Engineer: How does a nanobody grip a greasy helical patch surrounded by charges of both signs? That is the problem at this site on a bacterial RelE/ParE family toxin from a type II toxin-antitoxin system.

The target is: MRKLMTKHFVKWDSKQKIPIDDLETALEEVGSGIYEANLGGHIYKKRIRFAGQGKSGSGRTIVCYKKGSRIIFIHGFSKNEKSNLSPKELFVFKELAKILLSFSESEIDIAVQNGDLKEVAT

The starting nanobody is: QLQLVESGGGLVQAGGSMRLSCAASRNIDEYLMGWHRQAPGKQRELVAKILLEFAYYADSVKGRFTISRDNTKNTVYLQMNSLKVEDTAVYYCAARDFEDDKEYWGQGTQVTVSS

Predicted complex (target, then binder):
């Protein structure tokens, strides 16, 4: 199962600096049914707790996932932000999930090559 | 209300290229934008859609058509390459706004591909 993140999420994580192993573990947990909320439309709230380089933290995220497909971080919340999605945000993320989960493997490869998606590991 | 105006259609020979434009009357950054087409005697079908930086294409146009947008001009484009006679249709620009659960449609522009 491919583990990916959007460039929007990568930019958010550049401020959080979540260790790659914790990002990968969070996606594996979602795939195993471990998450804070199922929002419908193949999107999930996932909290990542991490301790790295002598400090601890947590990240609140949205993941899109469909069994037998791929799993993708699509959003990260700021520390002061409520993790409740507005109706507009929920619409946008559900529609985005439909598009991303419909991609062929070659379409994913192109998105990675042009920087719209990034592999979580390797 | 959001208004959509298509342009750029016309007659083109098979194997040729054409670019359609869809001008929106206001900001479209957070709309799900798309192109549909309807050939004579057929139902309207999705050709492509774009949300943020991600695009989806119908199998019949993958690799030949590219949807894009310029948010500074509130405009969505459809670049059509390697055109086939089967691509002959009226092409419609569409936008979906979640707040109204409402779809907005342009008037359509004719694309005719001759052999």
């Amino acid at each position: 199962m491919r583990k990916l993140m959007t460039k929007h999420f990568v930019k958010w994580d550049s401020k959080q600096k979540i260790p790659i192993d914790d990002l990968e573990t969070a996606l594996e947990e979602v795939g195993s049914g471990i998450y804070e909320a199922n929002l419908g439309g193949h999107i999930y709230k996932k909290r990542i707790r991490f301790a790295g380089q002598g400090k601890s933290g947590s990240g609140r995220t949205i993941v899109c996932y469909k069994k037998g497909s791929r799993i993708i971080f699509i959003h990260g919340f700021s520390k002061n932000e409520k993790s409740n999605l507005s109706p507009k945000e929920l619409f946008v993320f559900k529609e985005l999930a439909k598009i991303l989960l419909s991609f062929s493997e070659s379409e994913i490869d192109i998105a990675v090559q042009n920087g719209d998606l990034k592999e979580v590991a390797t | 209300q959001l208004q959509l105006v298509e342009s750029g259609g016309g007659l083109v020979q098979a194997g040729g290229s054409m670019r359609l434009s869809c001008a929106a009357s206001r900001n479209i950054d957070e709309y799900l934008m798309g192109w549909h087409r309807q050939a004579p005697g057929k139902q309207r079908e999705l050709v492509a859609k774009i949300l943020l930086e991600f695009a989806y294409y119908a199998d019949s146009v993958k690799g030949r058509f590219t949807i894009s947008r310029d948010n500074t001009k509130n405009t969505v484009y459809l670049q059509m390459n390697s055109l086939k006679v089967e691509d002959t249709a009226v092409y419609y620009c569409a936008a979906r706004d979640f707040e109204d659960d409402k779809e907005y449609w342009g008037q359509g522009t004719q694309v005719t591909v001759s052999s």

Analyst: Every structure and binding effect here is computed rather than measured. Numbering is sequential along each chain, with no antibody scheme. Initially, binder Phe54 sits among target Leu96, Leu100, Phe103 and Leu117, while binder Leu32, Leu51, Arg96 and Phe98 line the target helix from Lys88 to Leu96.

Engineer: Would a nanobody mutant with E30D and Y56Q bind more weakly than the start, or more strongly?

Analyst: More strongly, the prediction says. In CDR1, the shorter Asp30 keeps the salt bridge to target Lys88. In CDR2, Gln56 hydrogen-bonds to target Ser102, where tyrosine only packed. Binder Arg96 also gains a bridge to target Glu95. Better polar pairing may explain the gain, and this mutant becomes the incumbent, the design that further substitutions build on.

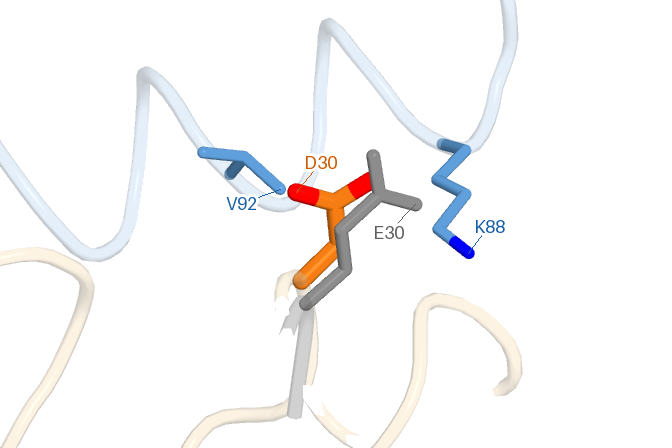
E30D beside target Lys88 and Val92, with the old side chain gray, the new one orange and target residues blue. Throughout, dashed lines are the polar contacts of just the one model drawn; the description keeps to bonds found in a majority of the models.

Engineer: If D30K and L51W were the only differences from the incumbent, would binding stay the same?

Analyst: No, it is predicted to fall sharply, and no reliable pose emerges. Lysine would put a positive charge by target Lys88, and tryptophan may crowd the spot where leucine meets target Val92, Glu95 and Leu96. Neither is kept.

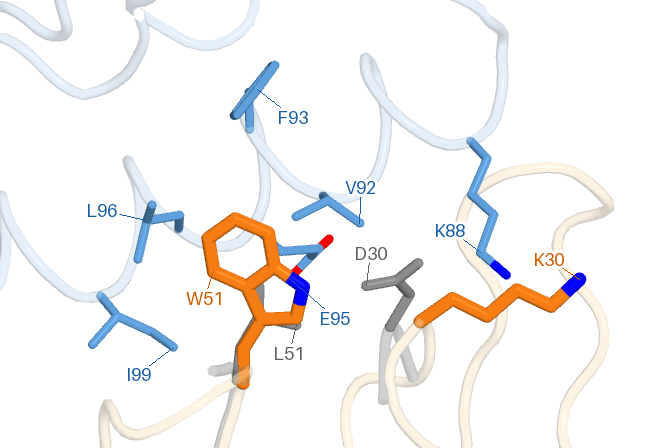
L51W and D30K overlaid on the earlier pose, near target Lys88, Val92, Glu95 and Leu96.

Engineer: Any binding penalty from Q56M with D97W?

Analyst: None predicted, and no bonus either. Met56 trades the hydrogen bond to target Ser102 for contact with Ile99, while Trp97 in CDR3 leans on target Lys88, which aspartate only grazed. The exchanges may cancel, and the incumbent stays.

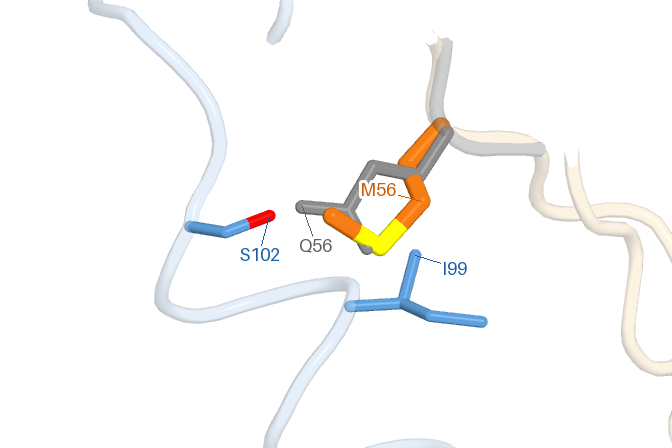
Q56M beside target Ile99 and Ser102.

Engineer: Pick the word for binding with F54Y, A55T, D97Y and F98L: stronger or weaker?

Analyst: Weaker, by a large predicted margin. Binder Tyr54 hydrogen-bonds to the backbone of target Asp116 but loses Phe103 and Leu117, and binder Glu53 loses a hydrogen bond to target His8. Binder Thr55 stays peripheral, Leu98 keeps phenylalanine's partners, and Tyr97 reaches target Lys88. No one substitution can be blamed.

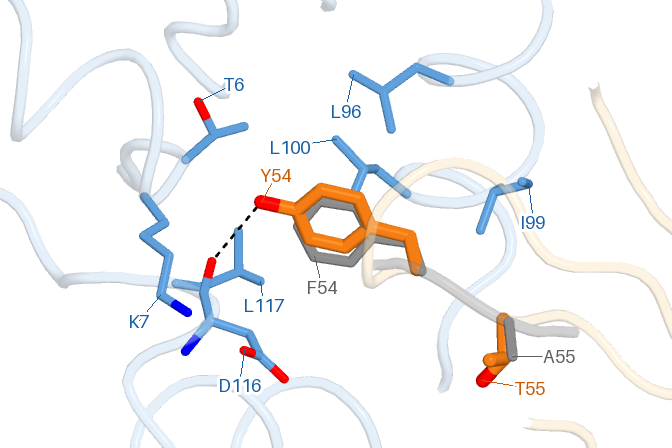
F54Y and A55T with target Thr6, Leu96, Leu100 and Asp116.

Engineer: Would D30W with K49V bind more weakly than the incumbent, or more strongly?

Analyst: Much more weakly, as modelled. Trp30 lies against target Lys88 and Val92 but cannot form a salt bridge, and Val49 loses a faint touch on target Ile99. Target Glu95 also loses binder Leu32 and Arg96, so two broken charge pairs are a plausible cause.

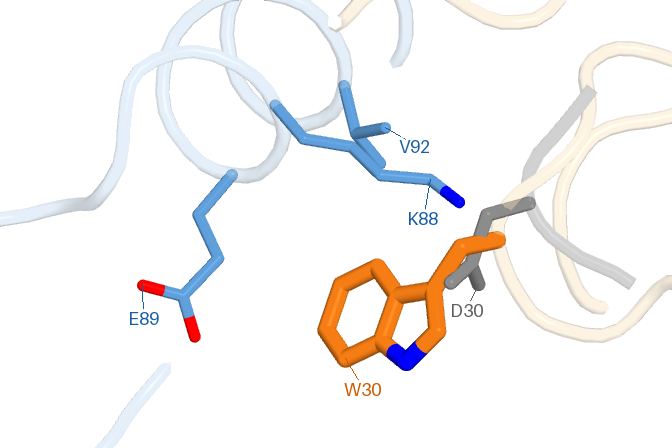
D30W near target Lys88, Glu89 and Val92.

Engineer: With only L32R, R96T, F98Y and D100S changed, would binding hold steady?

Analyst: No, a steep drop is expected. In the incumbent, all four positions lie against or near target Phe91, and Arg96 bridges to target Glu95. Disturbing that cluster may be costly, but there is no dependable pose to inspect.

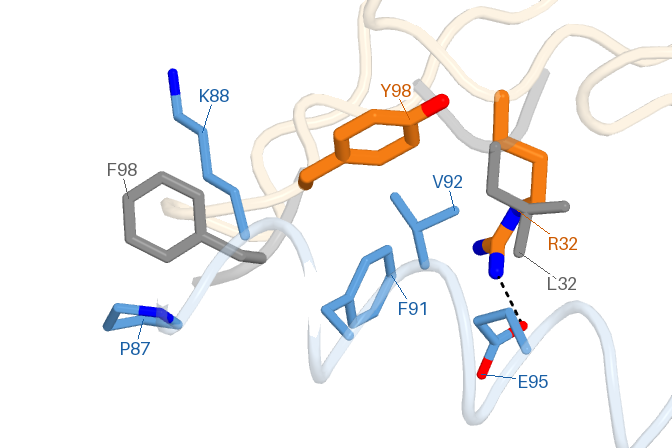
F98Y and L32R with target Pro87, Lys88, Phe91 and Glu95.

Engineer: Is there a penalty for L32N, L51K, Q56M and R96Q?

Analyst: Yes, a heavy predicted one, and the binder's placement is uncertain. Two leucines that cover the target helix turn polar, and the arginine paired with target Glu95 loses its charge. Lost hydrophobic cover is a reasonable suspect.

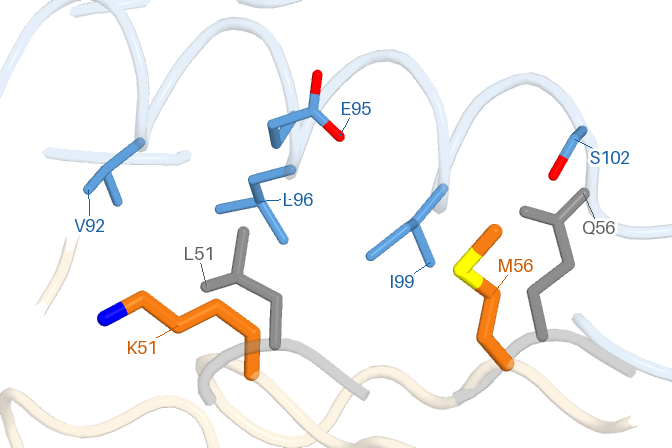
L51K and Q56M with target Val92, Glu95, Leu96 and Ser102.

Engineer: Stronger or weaker for D30E with L32W?

Analyst: Far weaker, by the computation, with no settled pose. Glu30 already bridges to target Lys88 in the starting design, so suspicion falls more on tryptophan, which may not fit leucine's place against target Phe91 and Glu95.

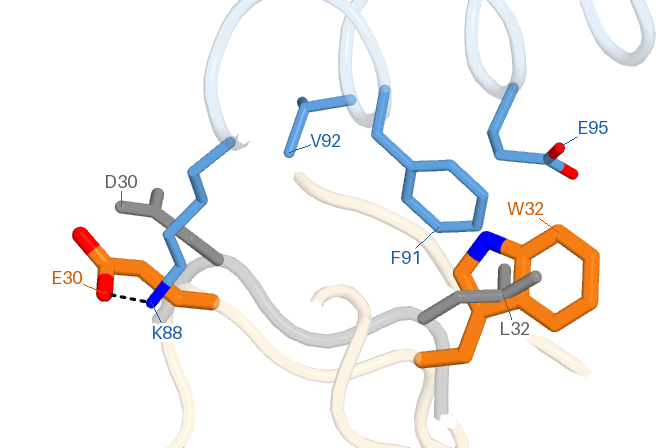
D30E and L32W with target Lys88, Phe91 and Glu95.

Engineer: Would A55F with D100V weaken binding or strengthen it?

Analyst: Weaken it greatly, the prediction says. Binder residue 55 only brushes target Ile99 and Phe103 before and after, and Val100 gives up a marginal touch on target Phe91. These contacts don't explain the loss.

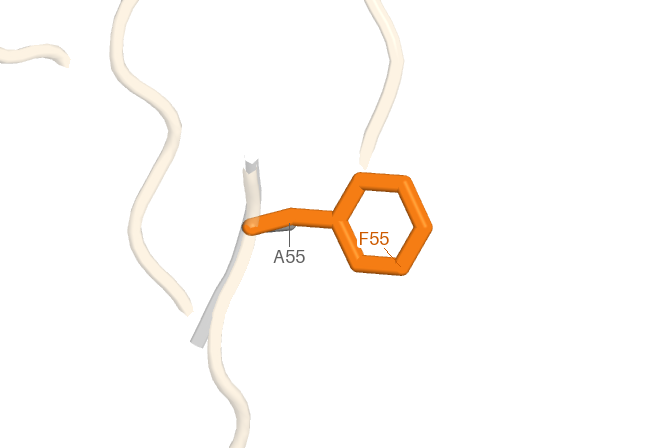
A55F, with no target residue close enough to be drawn.

Engineer: If only L32H and F98M differed, would binding be unchanged?

Analyst: No, modelled binding falls a long way. His32 keeps target Glu95 but loses Phe91. Met98 leaves target Pro87 and Lys88 for Val92 and Glu95, retaining Phe91, and binder Leu51 slips off target Val92. New contacts with target Ile99 apparently don't make up for the rearranged packing.

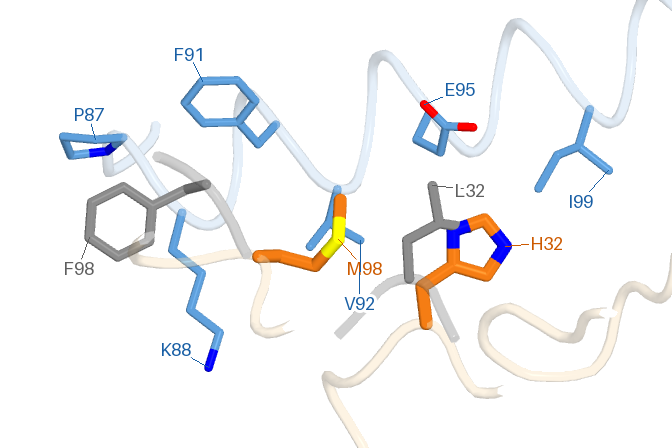
F98M and L32H with target Pro87, Lys88, Phe91, Val92 and Glu95.

Engineer: Any penalty from D30Y with F54L?

Analyst: Yes, a penalty is predicted. Tyr30 exchanges the salt bridge to target Lys88 for broader packing and a hydrogen bond to Glu89. The smaller Leu54 keeps part of the hydrophobic patch but loses target Thr6, Asp116 and Leu117. The whole pose shifts, so either substitution could be responsible.

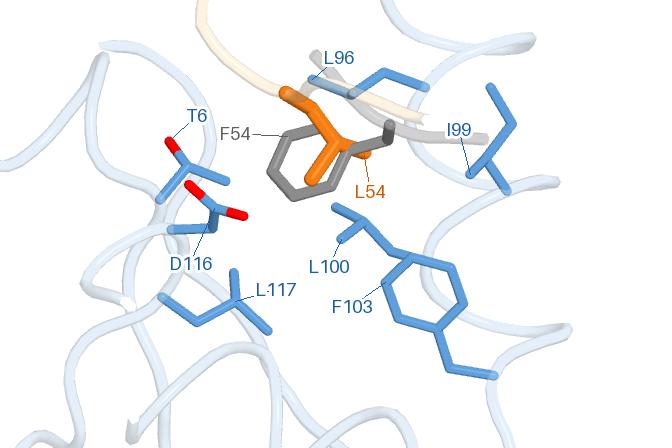
F54L among target Thr6, Leu96, Leu100, Phe103 and Leu117.

Engineer: Which word fits Q56M with R96Q, stronger or weaker?

Analyst: Weaker, as computed. Met56 again swaps target Ser102 for Ile99. Gln96 still rests on target Phe91, but the bridge to Glu95 goes unreplaced. Since Q56M is tolerated alongside D97W, that lost pairing seems the likelier cost.

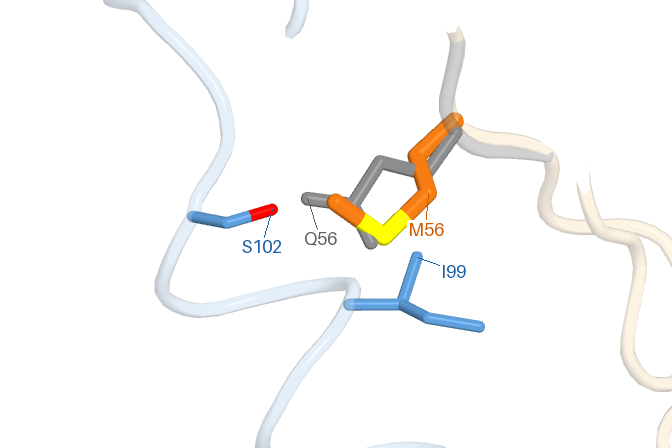
Q56M near target Ile99 and Ser102.

Engineer: Would the mutant with L51F, F54I, R96H and D100S bind less tightly or more?

Analyst: Far less tightly, by prediction, and without a trustworthy pose. It adds bulk against target Val92 and Leu96, removes the ring beside target Leu100 and Leu117, and probably breaks the bridge to target Glu95. Any of these could contribute.

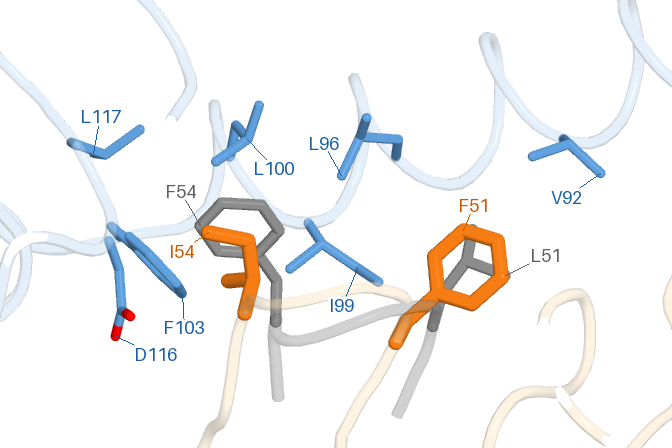
F54I and L51F with target Val92, Leu96, Leu100 and Leu117.

Engineer: Suppose E53R and F54Y were the only differences. Would binding stay level?

Analyst: No, it is expected to rise, and this becomes the incumbent. Binder Glu53 sits near the like charge of target Asp116, whereas Arg53 forms a salt bridge there, despite lying near target Lys7. Tyr54 keeps most of the ring's packing and hydrogen-bonds to the target backbone at Lys7 and Asp116. Together these seem to outweigh the lost hydrogen bonds to target His8 and Ser102.

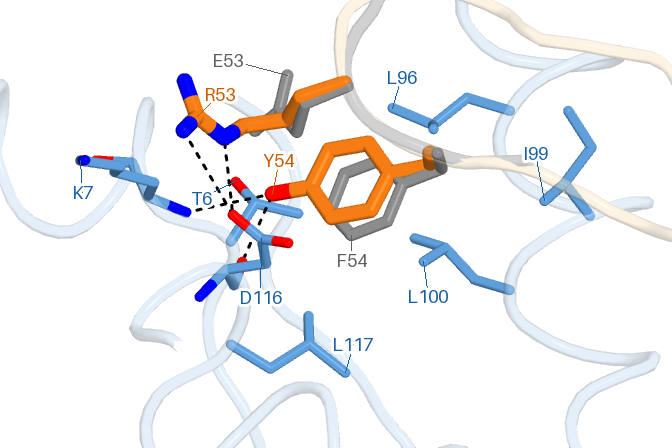
F54Y and E53R with target Lys7, Leu96, Asp116 and Leu117.

Engineer: Does L51F with A55V carry a penalty?

Analyst: Yes, a large one in the prediction, which gives no clear pose. Phenylalanine may be too bulky for leucine's seat on target Val92, Glu95 and Leu96, though enlarging binder Ala55 could also matter.

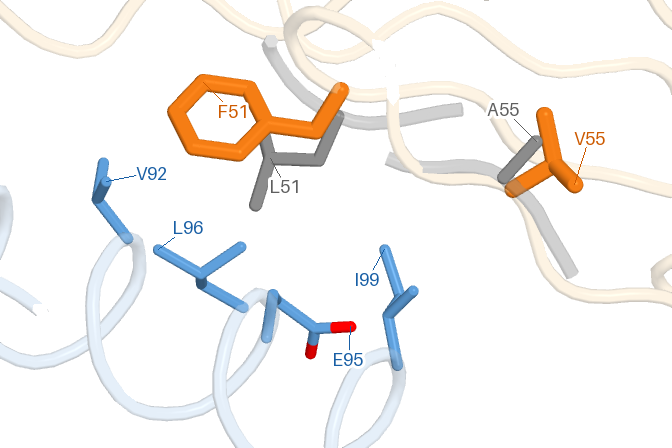
L51F and A55V with target Val92, Glu95, Leu96 and Ile99.

Engineer: Choose for L32K with R53N: stronger or weaker?

Analyst: Much weaker, as modelled. Lys32 bridges to target Glu95, but binder Arg96 loses its own bridge and leucine's packing on target Phe91 disappears. Asn53 offers target Asp116 a hydrogen bond in place of a charge pair. Recovering the bond from binder Gln56 to target Ser102 appears too little to compensate.

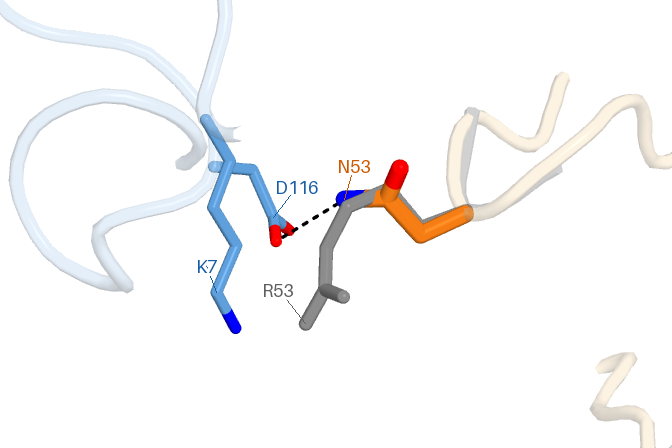
R53N beside target Lys7 and Asp116.

Engineer: Would L32F, Y54T, A55I and Q56W bind more weakly than the incumbent, or more strongly?

Analyst: Far more weakly, the computation suggests, and the pose is unresolved. Threonine probably cannot fill tyrosine's space by target Leu96 and Leu100 or reach its backbone partners, while the other three substitutions all add bulk.

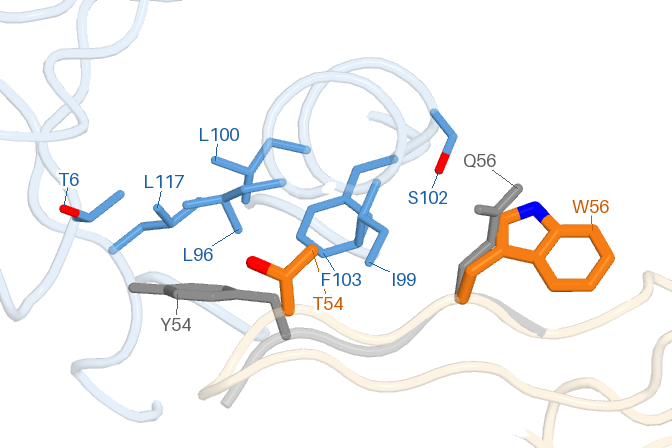
Y54T and Q56W overlaid on the earlier pose, near target Leu96, Ile99, Leu100 and Ser102.

Engineer: With just L52F, R53E, R96Q and D101Q, would binding remain the same?

Analyst: No, it is predicted to increase, and all four are kept. Phe52 rests on target Val92, which leucine hardly reached, and Gln101 joins Gln96 against target Phe91. The binder's Arg96 bridge is gone, but this time its Lys49 pairs with target Glu95. Glu53 gives up the bridge to target Asp116 and restores the like-charge approach. Added packing and the replacement bridge may outweigh that, though no substitution is isolated.

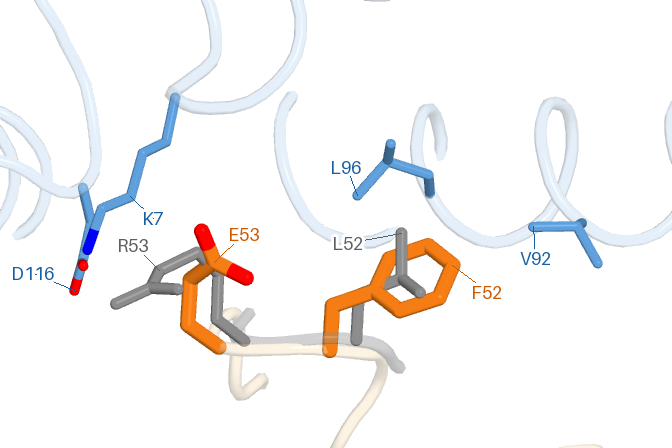
R53E and L52F with target Lys7, Val92, Leu96 and Asp116.

Engineer: Which design is best overall?

Analyst: That last mutant, predicted to bind far better than the start, with a confidently modelled interface. It carries E30D, L52F, F54Y, Y56Q, R96Q and D101Q.

Its sequence is: QLQLVESGGGLVQAGGSMRLSCAASRNIDDYLMGWHRQAPGKQRELVAKILFEYAQYADSVKGRFTISRDNTKNTVYLQMNSLKVEDTAVYYCAAQDFEDQKEYWGQGTQVTVSS

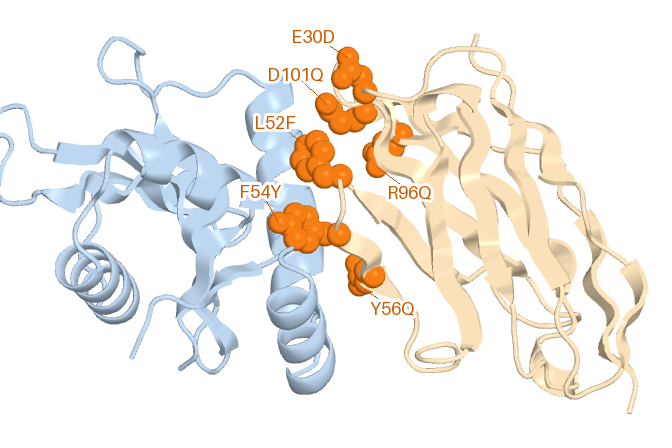
The final complex, with the target pale blue, the binder pale orange and side chains that differ from the start as orange spheres.

Engineer: So what does this target want from a binder?

Analyst: The predictions favor an aromatic ring at binder position 54, against target Leu96, Leu100, Phe103 and Leu117, where tyrosine can also bond to the nearby backbone. They favor binder Leu32 and Leu51 along the helix, with Phe52, Phe98, Gln96 and Gln101 covering target Phe91 and Val92. Around that core, binder Asp30 and Glu99 pair with target Lys88, and framework Lys62 with target Glu107. Target Glu95 seems best served by binder Arg96 or Lys49, while binder position 53 accepts either charge.

They disfavor replacing binder Leu32 or Leu51, enlarging Ala55, removing the ring at 54 or losing the acid at 30. Every mutant combines substitutions, so each of these preferences remains an inference.